# Designing a minibinder against a staphylococcal DUF1024 protein

The target, a DUF1024 family protein from Staphylococcus: MENVRKEVVNKGKALVDVAHYGGELKGYRKVIDLICSKMDDAQDETYGILGDLLDLVSDNYNQVNILEEKANKQLNDILDKKITSSDECLATESDNA

The starting binder, a 76-residue miniprotein: NLRGLSREEWKYYYREILGEAARPRMRRFVVALVRFLRQSGVTDRRIIARIAFRQAYKYQDGDPAAIRRAIRKALN

Backbone model:
Amino acid sequence: MENVRKEVVNKGKALVDVAHYGGELKGYRKVIDLICSKMDDAQDETYGILGDLLDLVSDNYNQVNILEEKANKQLNDILDKKITSSDECLATESDNA
Amino acid sequence: NLRGLSREEWKYYYREILGEAARPRMRRFVVALVRFLRQSGVTDRRIIARIAFRQAYKYQDGDPAAIRRAIRKALN
């Protein structure tokens, strides 16, 4: 009971982390798409300013992407542990990945 | 090297790569969410699918068809 409850809480936390960073990446992508769209119509100084903004937002996106990859790895570990404990005999015998 | 790209090439890269990276991320989220809901006592497939679609559409990047396909596979 305690171990099952603790496992459910840990799984939920990993899922929330992935959702949190996923939402941020989705938000950054929308901003990047908007900047790119405005650059298509921009000239001279405005194009340069938008490009500088794109660089900054893209850098932030990349930083959050690292965090999301880490959270995804933790989530994957939880999924593999759950799935692996059910199917490990079969997967181990035929696993060549 | 990505840093050697022109701004037009960089725009193209972001539009292509962000889309390509989003689907595996969305798919794994859906699988984990379905399993979490089942572990939490939610057993009705239609309820699970509705919750999973809403959460994936809100927090993950992906077209509705791809999300529904991922949910169908996770429920199997």

The site was largely helical. The binder's first helix ran from an acidic patch on the target (D40, D52, D55), past Y61, to nonpolar target residues including L15, A19 and L79. Its second helix and the following loop lay near target K26 and R29.

All structures and outcomes here were computed by a model, not measured. Each candidate was made from, and compared with, the best design so far, the incumbent.

## The first helix and its partners

The first candidate changed R to N at binder position 28, where arginine had grazed target N72. Predicted binding was weaker, and the starting design stayed. Asparagine hydrogen-bonded to target N72 and N76, so the contacts did not explain the setback.

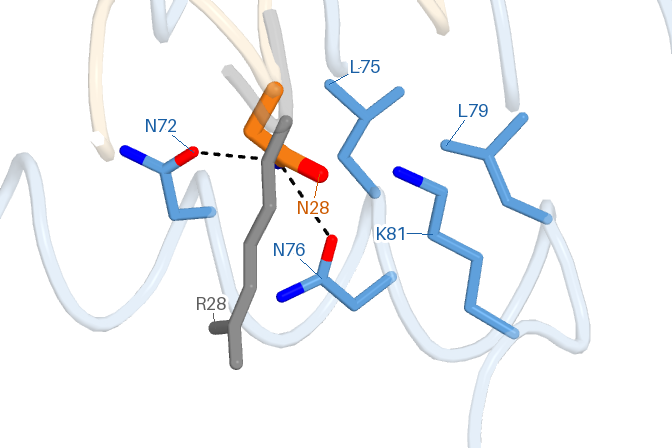
R to N at position 28 near target N72 and N76, with the old side chain gray, the new one orange and target residues blue. Here and below, any dashes link polar atoms that lie close in one sampled model; the discussion ignores those that don't recur across predictions.

Next came N to M at position 1 together with F to L at position 36. The asparagine had no steady contact, while the phenylalanine had packed against target G12 and L15. The pair was predicted to stabilize the complex and became the incumbent. Methionine brushed target D52, D55 and D59, and leucine rested on target K11, L15 and L79. Neither substitution could be credited alone.

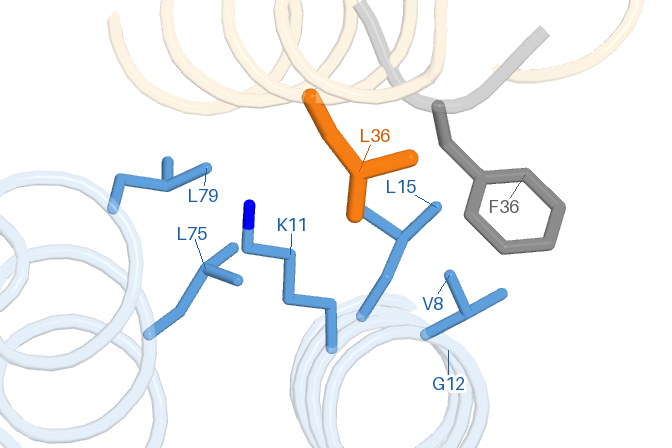
F to L at position 36, with target K11, G12, L15 and L79.

R to Q at position 15 replaced an arginine in light contact with target D33, S37 and D40. This candidate was far less likely to bind, by the model, and was dropped. It could not be placed reliably on the target. Positive charge beside those aspartates may have mattered more than the light contacts suggested.

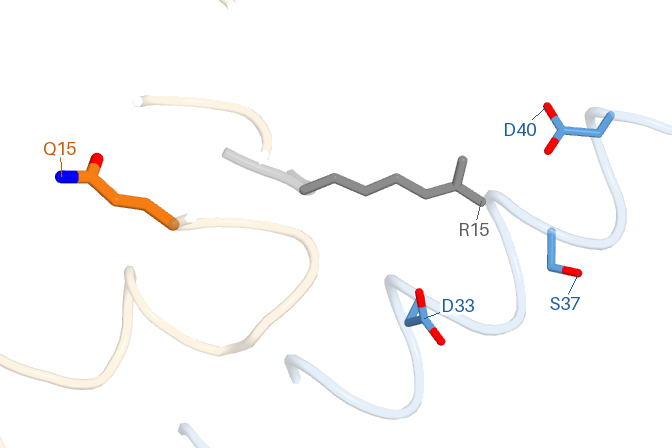
R to Q at position 15, overlaid on the earlier pose, with target D33, S37 and D40.

## The second helix near K26

K to R at position 58 exchanged a lysine that just reached target K26. Predicted binding was essentially unchanged, and lysine stayed. Arginine kept the same charge and the same marginal contact.

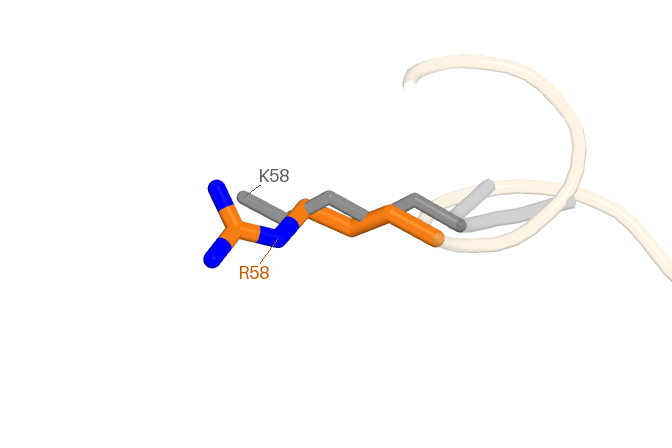
K to R at position 58, with no target residue near enough to draw.

## The first helix at D55 and L15

W to Y at position 10 altered a ring that had packed against target L54 and S58. The model saw little difference, so the incumbent held. Tyrosine only skimmed target D55, while binder E8 gained a hydrogen bond to target Y47. The tryptophan's packing was apparently dispensable.

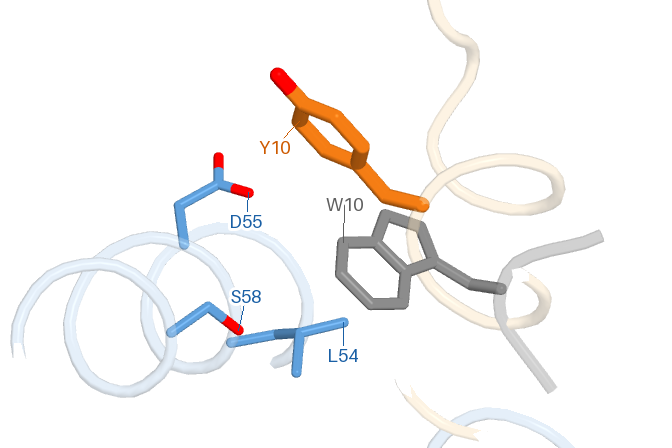
W to Y at position 10, with target L54, D55 and S58.

The same tryptophan was then changed from W to R at position 10. This was predicted to strengthen binding and was carried forward. Arginine formed a salt bridge with target D55. Elsewhere, binder E8 hydrogen-bonded to target Y47, binder K11 packed on target L54, and binder R15 bonded to the backbone of target C36. A positive charge probably suited this acidic surface better than either ring.

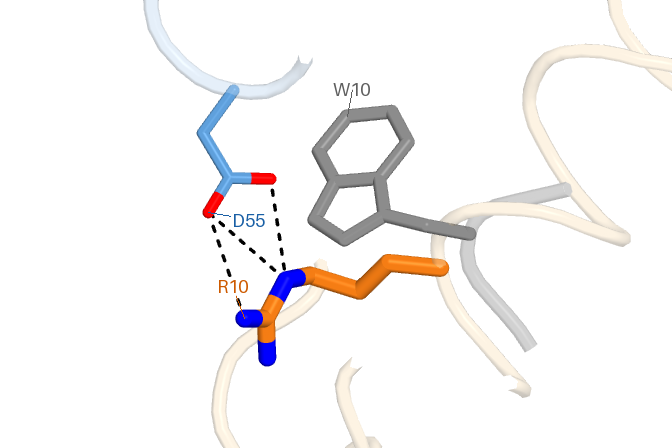
W to R at position 10 beside target D55, with the old binder overlaid on the new pose.

L to R at position 36 replaced the leucine lying against target K11, L15 and L79. Predicted binding was much weaker, and leucine stayed. Arginine still met target K11 and L15 but lost L79, and binder L33 came away from target L15. Positive charge was likely unwelcome on a mostly nonpolar patch bordered by lysine.

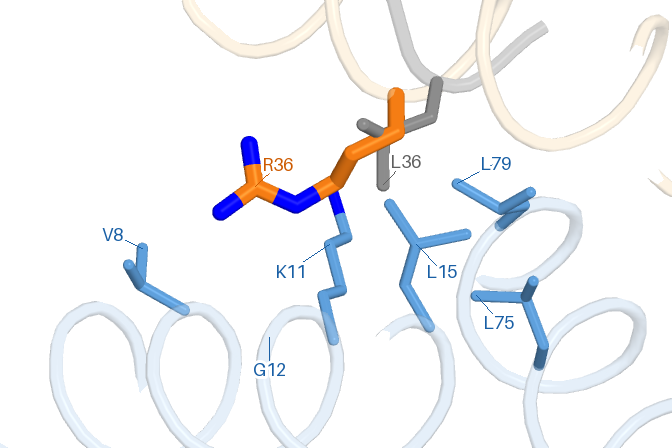
L to R at position 36, with target K11, L15 and L79.

## Around the target's Y47 and Y61

E to M at position 8 removed a glutamate that had packed against and hydrogen-bonded to target Y47. The predicted effect was negligible, and the substitution was not kept. Methionine scarcely reached that tyrosine, and binder R25 lost its hydrogen bond to target N65, so neither bond seemed essential.

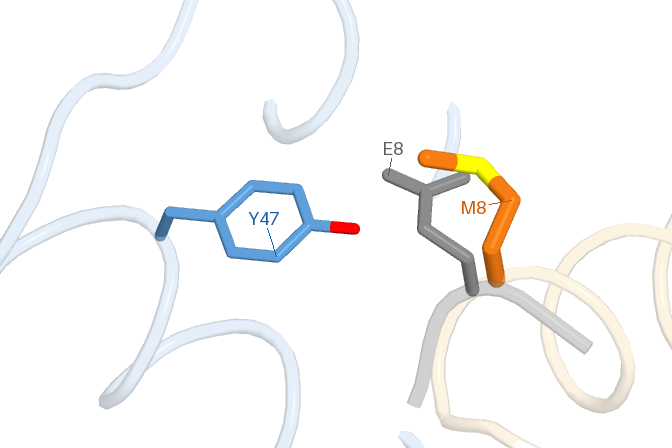
E to M at position 8, beside target Y47.

R to Y at position 25 replaced an arginine that had packed on target L25 and E68 and hydrogen-bonded to target Y61 and N65. It was predicted to destabilize the complex greatly and was discarded. No dependable pose emerged. A rigid, neutral ring presumably could not match arginine's reach or its charge near target E68.

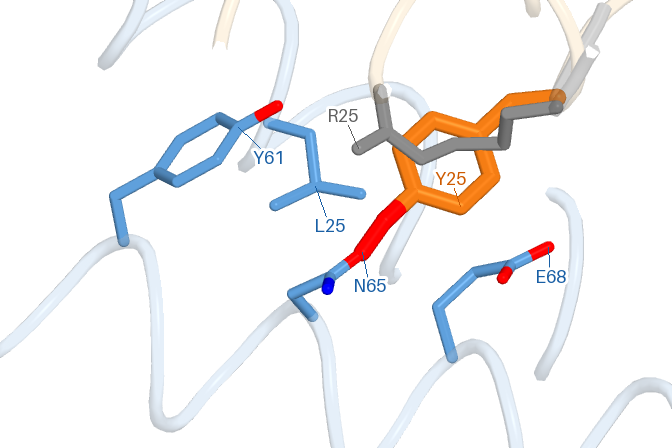
R to Y at position 25, with target L25, Y61, N65 and E68.

## The patches at G12 and C36

L to F at position 36 restored the starting residue where leucine had contacted target K11, L15 and L79. The candidate was more likely to bind, by the model, and became the incumbent. Phenylalanine covered target K11, G12 and L15, although binder R7 lost contact with target M39. The ring plausibly filled the space over glycine, which has no side chain. This hinted that methionine had driven the earlier paired gain, but position 10 had changed since then.

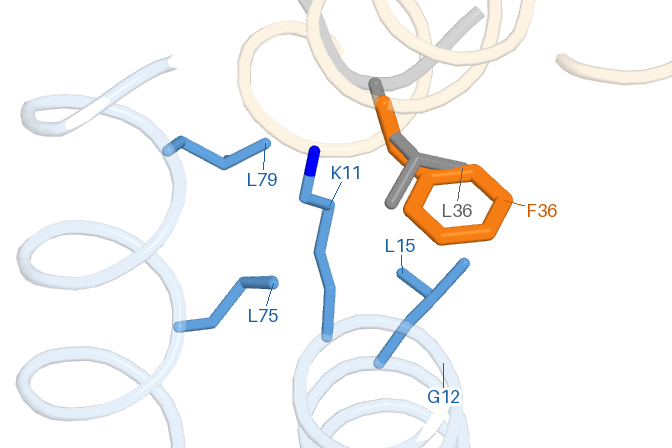
L to F at position 36, with target K11, G12 and L15.

Another candidate combined K to V at position 11 with Y to Q at position 59. The lysine had packed on target C36, M39 and L54 and formed a salt bridge with D40. The tyrosine had packed on target A19 and made a backbone hydrogen bond with G23. Together the substitutions were predicted to impair binding severely, and both were dropped. Valine lost target D40 and L54, glutamine kept only the backbone bond, and neighboring contacts shifted. Either substitution could have been responsible.

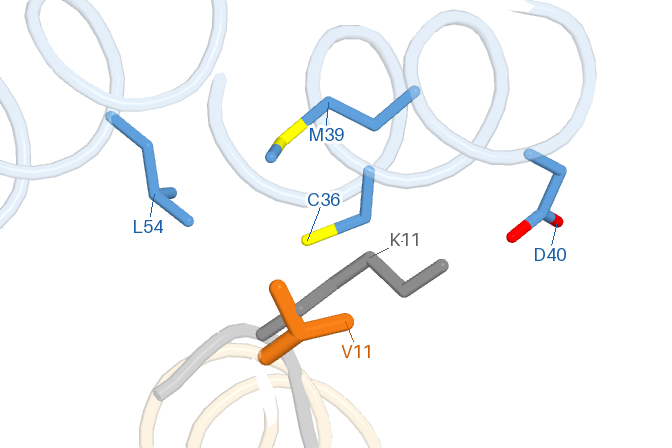
K to V at position 11, with target C36, M39, D40 and L54.

## Around the target's K26 and R29

Y to R at position 57 changed a residue with a backbone hydrogen bond to target K26. Predicted binding held level, and tyrosine remained. Arginine preserved the bond, as expected for a contact made through the main chain.

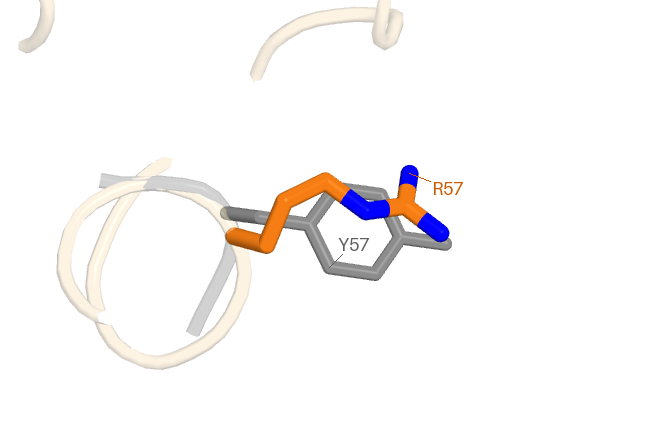
Y to R at position 57, with no target residue near enough to draw.

G to D at position 62 added a side chain to a loop residue with no steady target contact. This was predicted to weaken binding sharply, so glycine stayed. Aspartate formed salt bridges with target K26 and K30, but binder D61 lost its own with target R29. The loop may have needed glycine's backbone freedom to position D61.

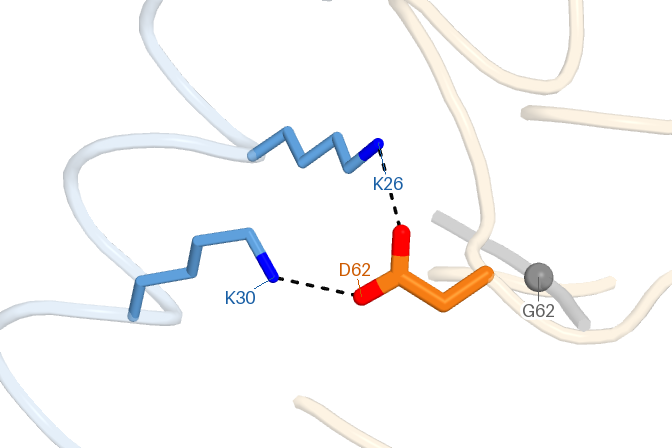
G to D at position 62, with target K26 and K30.

A to E at position 21 was paired with K to R at position 58. The alanine had no stable partner, and the lysine had grazed target K26. The pair left predicted binding about the same and was not adopted. Glutamate brushed target Y61 and N65, arginine stayed marginal to target K26, and binder R25 lost its bond to target N65.

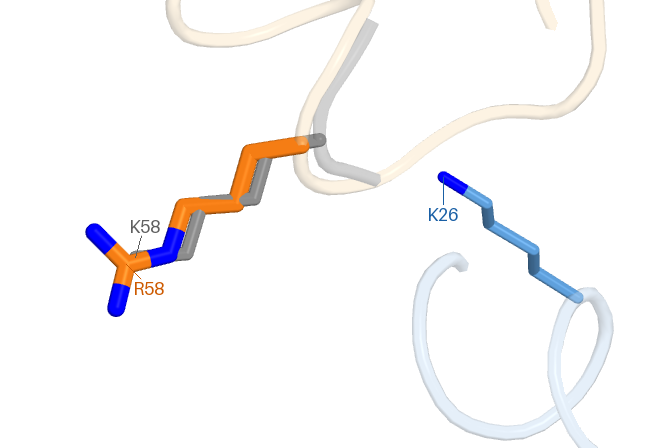
K to R at position 58, near target K26.

## The middle and end of the first helix

L to R at position 18 replaced a leucine packed against target Y61. The candidate was less likely to bind, by the model, and was set aside. Arginine packed on target Y61 and R29, and binder Q60 gained a backbone hydrogen bond to target K26. Repulsion from target R29 may have outweighed these additions.

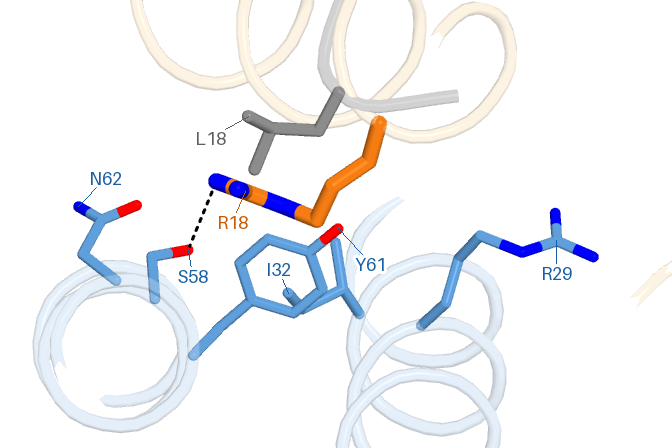
L to R at position 18, with target R29 and Y61.

A to I at position 22 came with F to P at position 36. The alanine had rested on target R29, and the phenylalanine on target K11, G12 and L15. Predicted binding was far weaker, and neither was kept. The model found no convincing arrangement of the complex. Proline could have disrupted the helix, or isoleucine crowded target R29, but the causes were not separated.

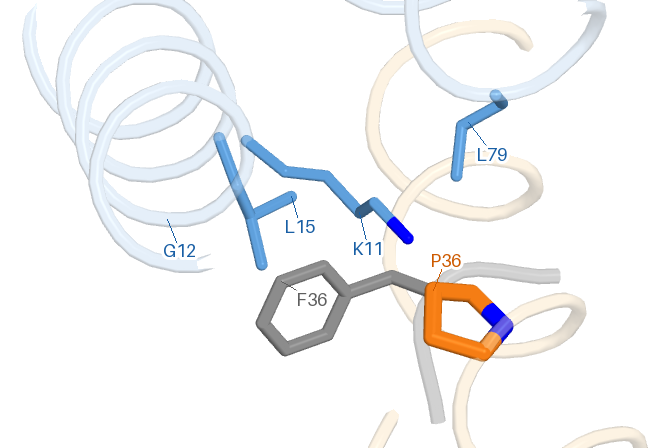
F to P at position 36, overlaid on the earlier pose, with target K11, G12, L15 and L79.

A to E at position 21 was also tried alone, again replacing an alanine without steady contacts. Predicted binding hardly moved, and the incumbent stood. Glutamate skimmed target Y61 and N65. Binder R7 gained contacts with target M39 and G51 while binder R25 lost its bond to target N65, with no evident net benefit.

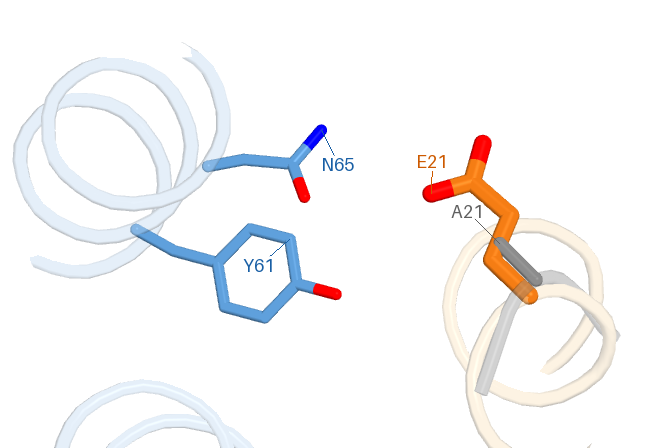
A to E at position 21, with target Y61 and N65.

## The interface as a whole

The best design was the candidate that restored F36: MLRGLSREERKYYYREILGEAARPRMRRFVVALVRFLRQSGVTDRRIIARIAFRQAYKYQDGDPAAIRRAIRKALN

It differed from the start only by N to M at position 1 and W to R at position 10. Its interface was confidently modelled, and its predicted binding was far stronger than the starting design's.

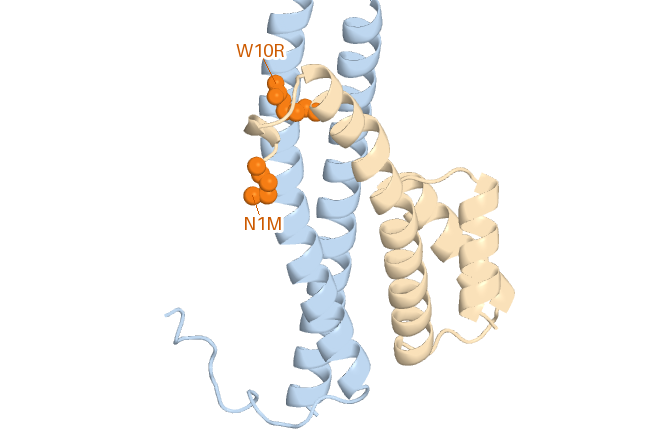
The final complex, with the target pale blue, the binder pale orange and side chains differing from the start as orange spheres.

The predictions favored positive side chains facing the target's aspartates: binder R10 at D55 and R15 at D40. Binder R7 and K11 also formed salt bridges, to target D52 and D40, though neither was tested alone. Binder R25 suited the polar surface at target Y61 and E68.

Nonpolar side chains were favored at binder position 18, against target Y61, and at position 36, where phenylalanine over target G12 and L15 outdid leucine. Binder positions 8, 21, 57 and 58 tolerated the substitutions tried.

The predictions argued against arginine at binder positions 18 and 36, glutamine at 15, tyrosine at 25 and asparagine at 28. They also favored keeping glycine at 62, where new salt bridges came at the cost of the one between binder D61 and target R29.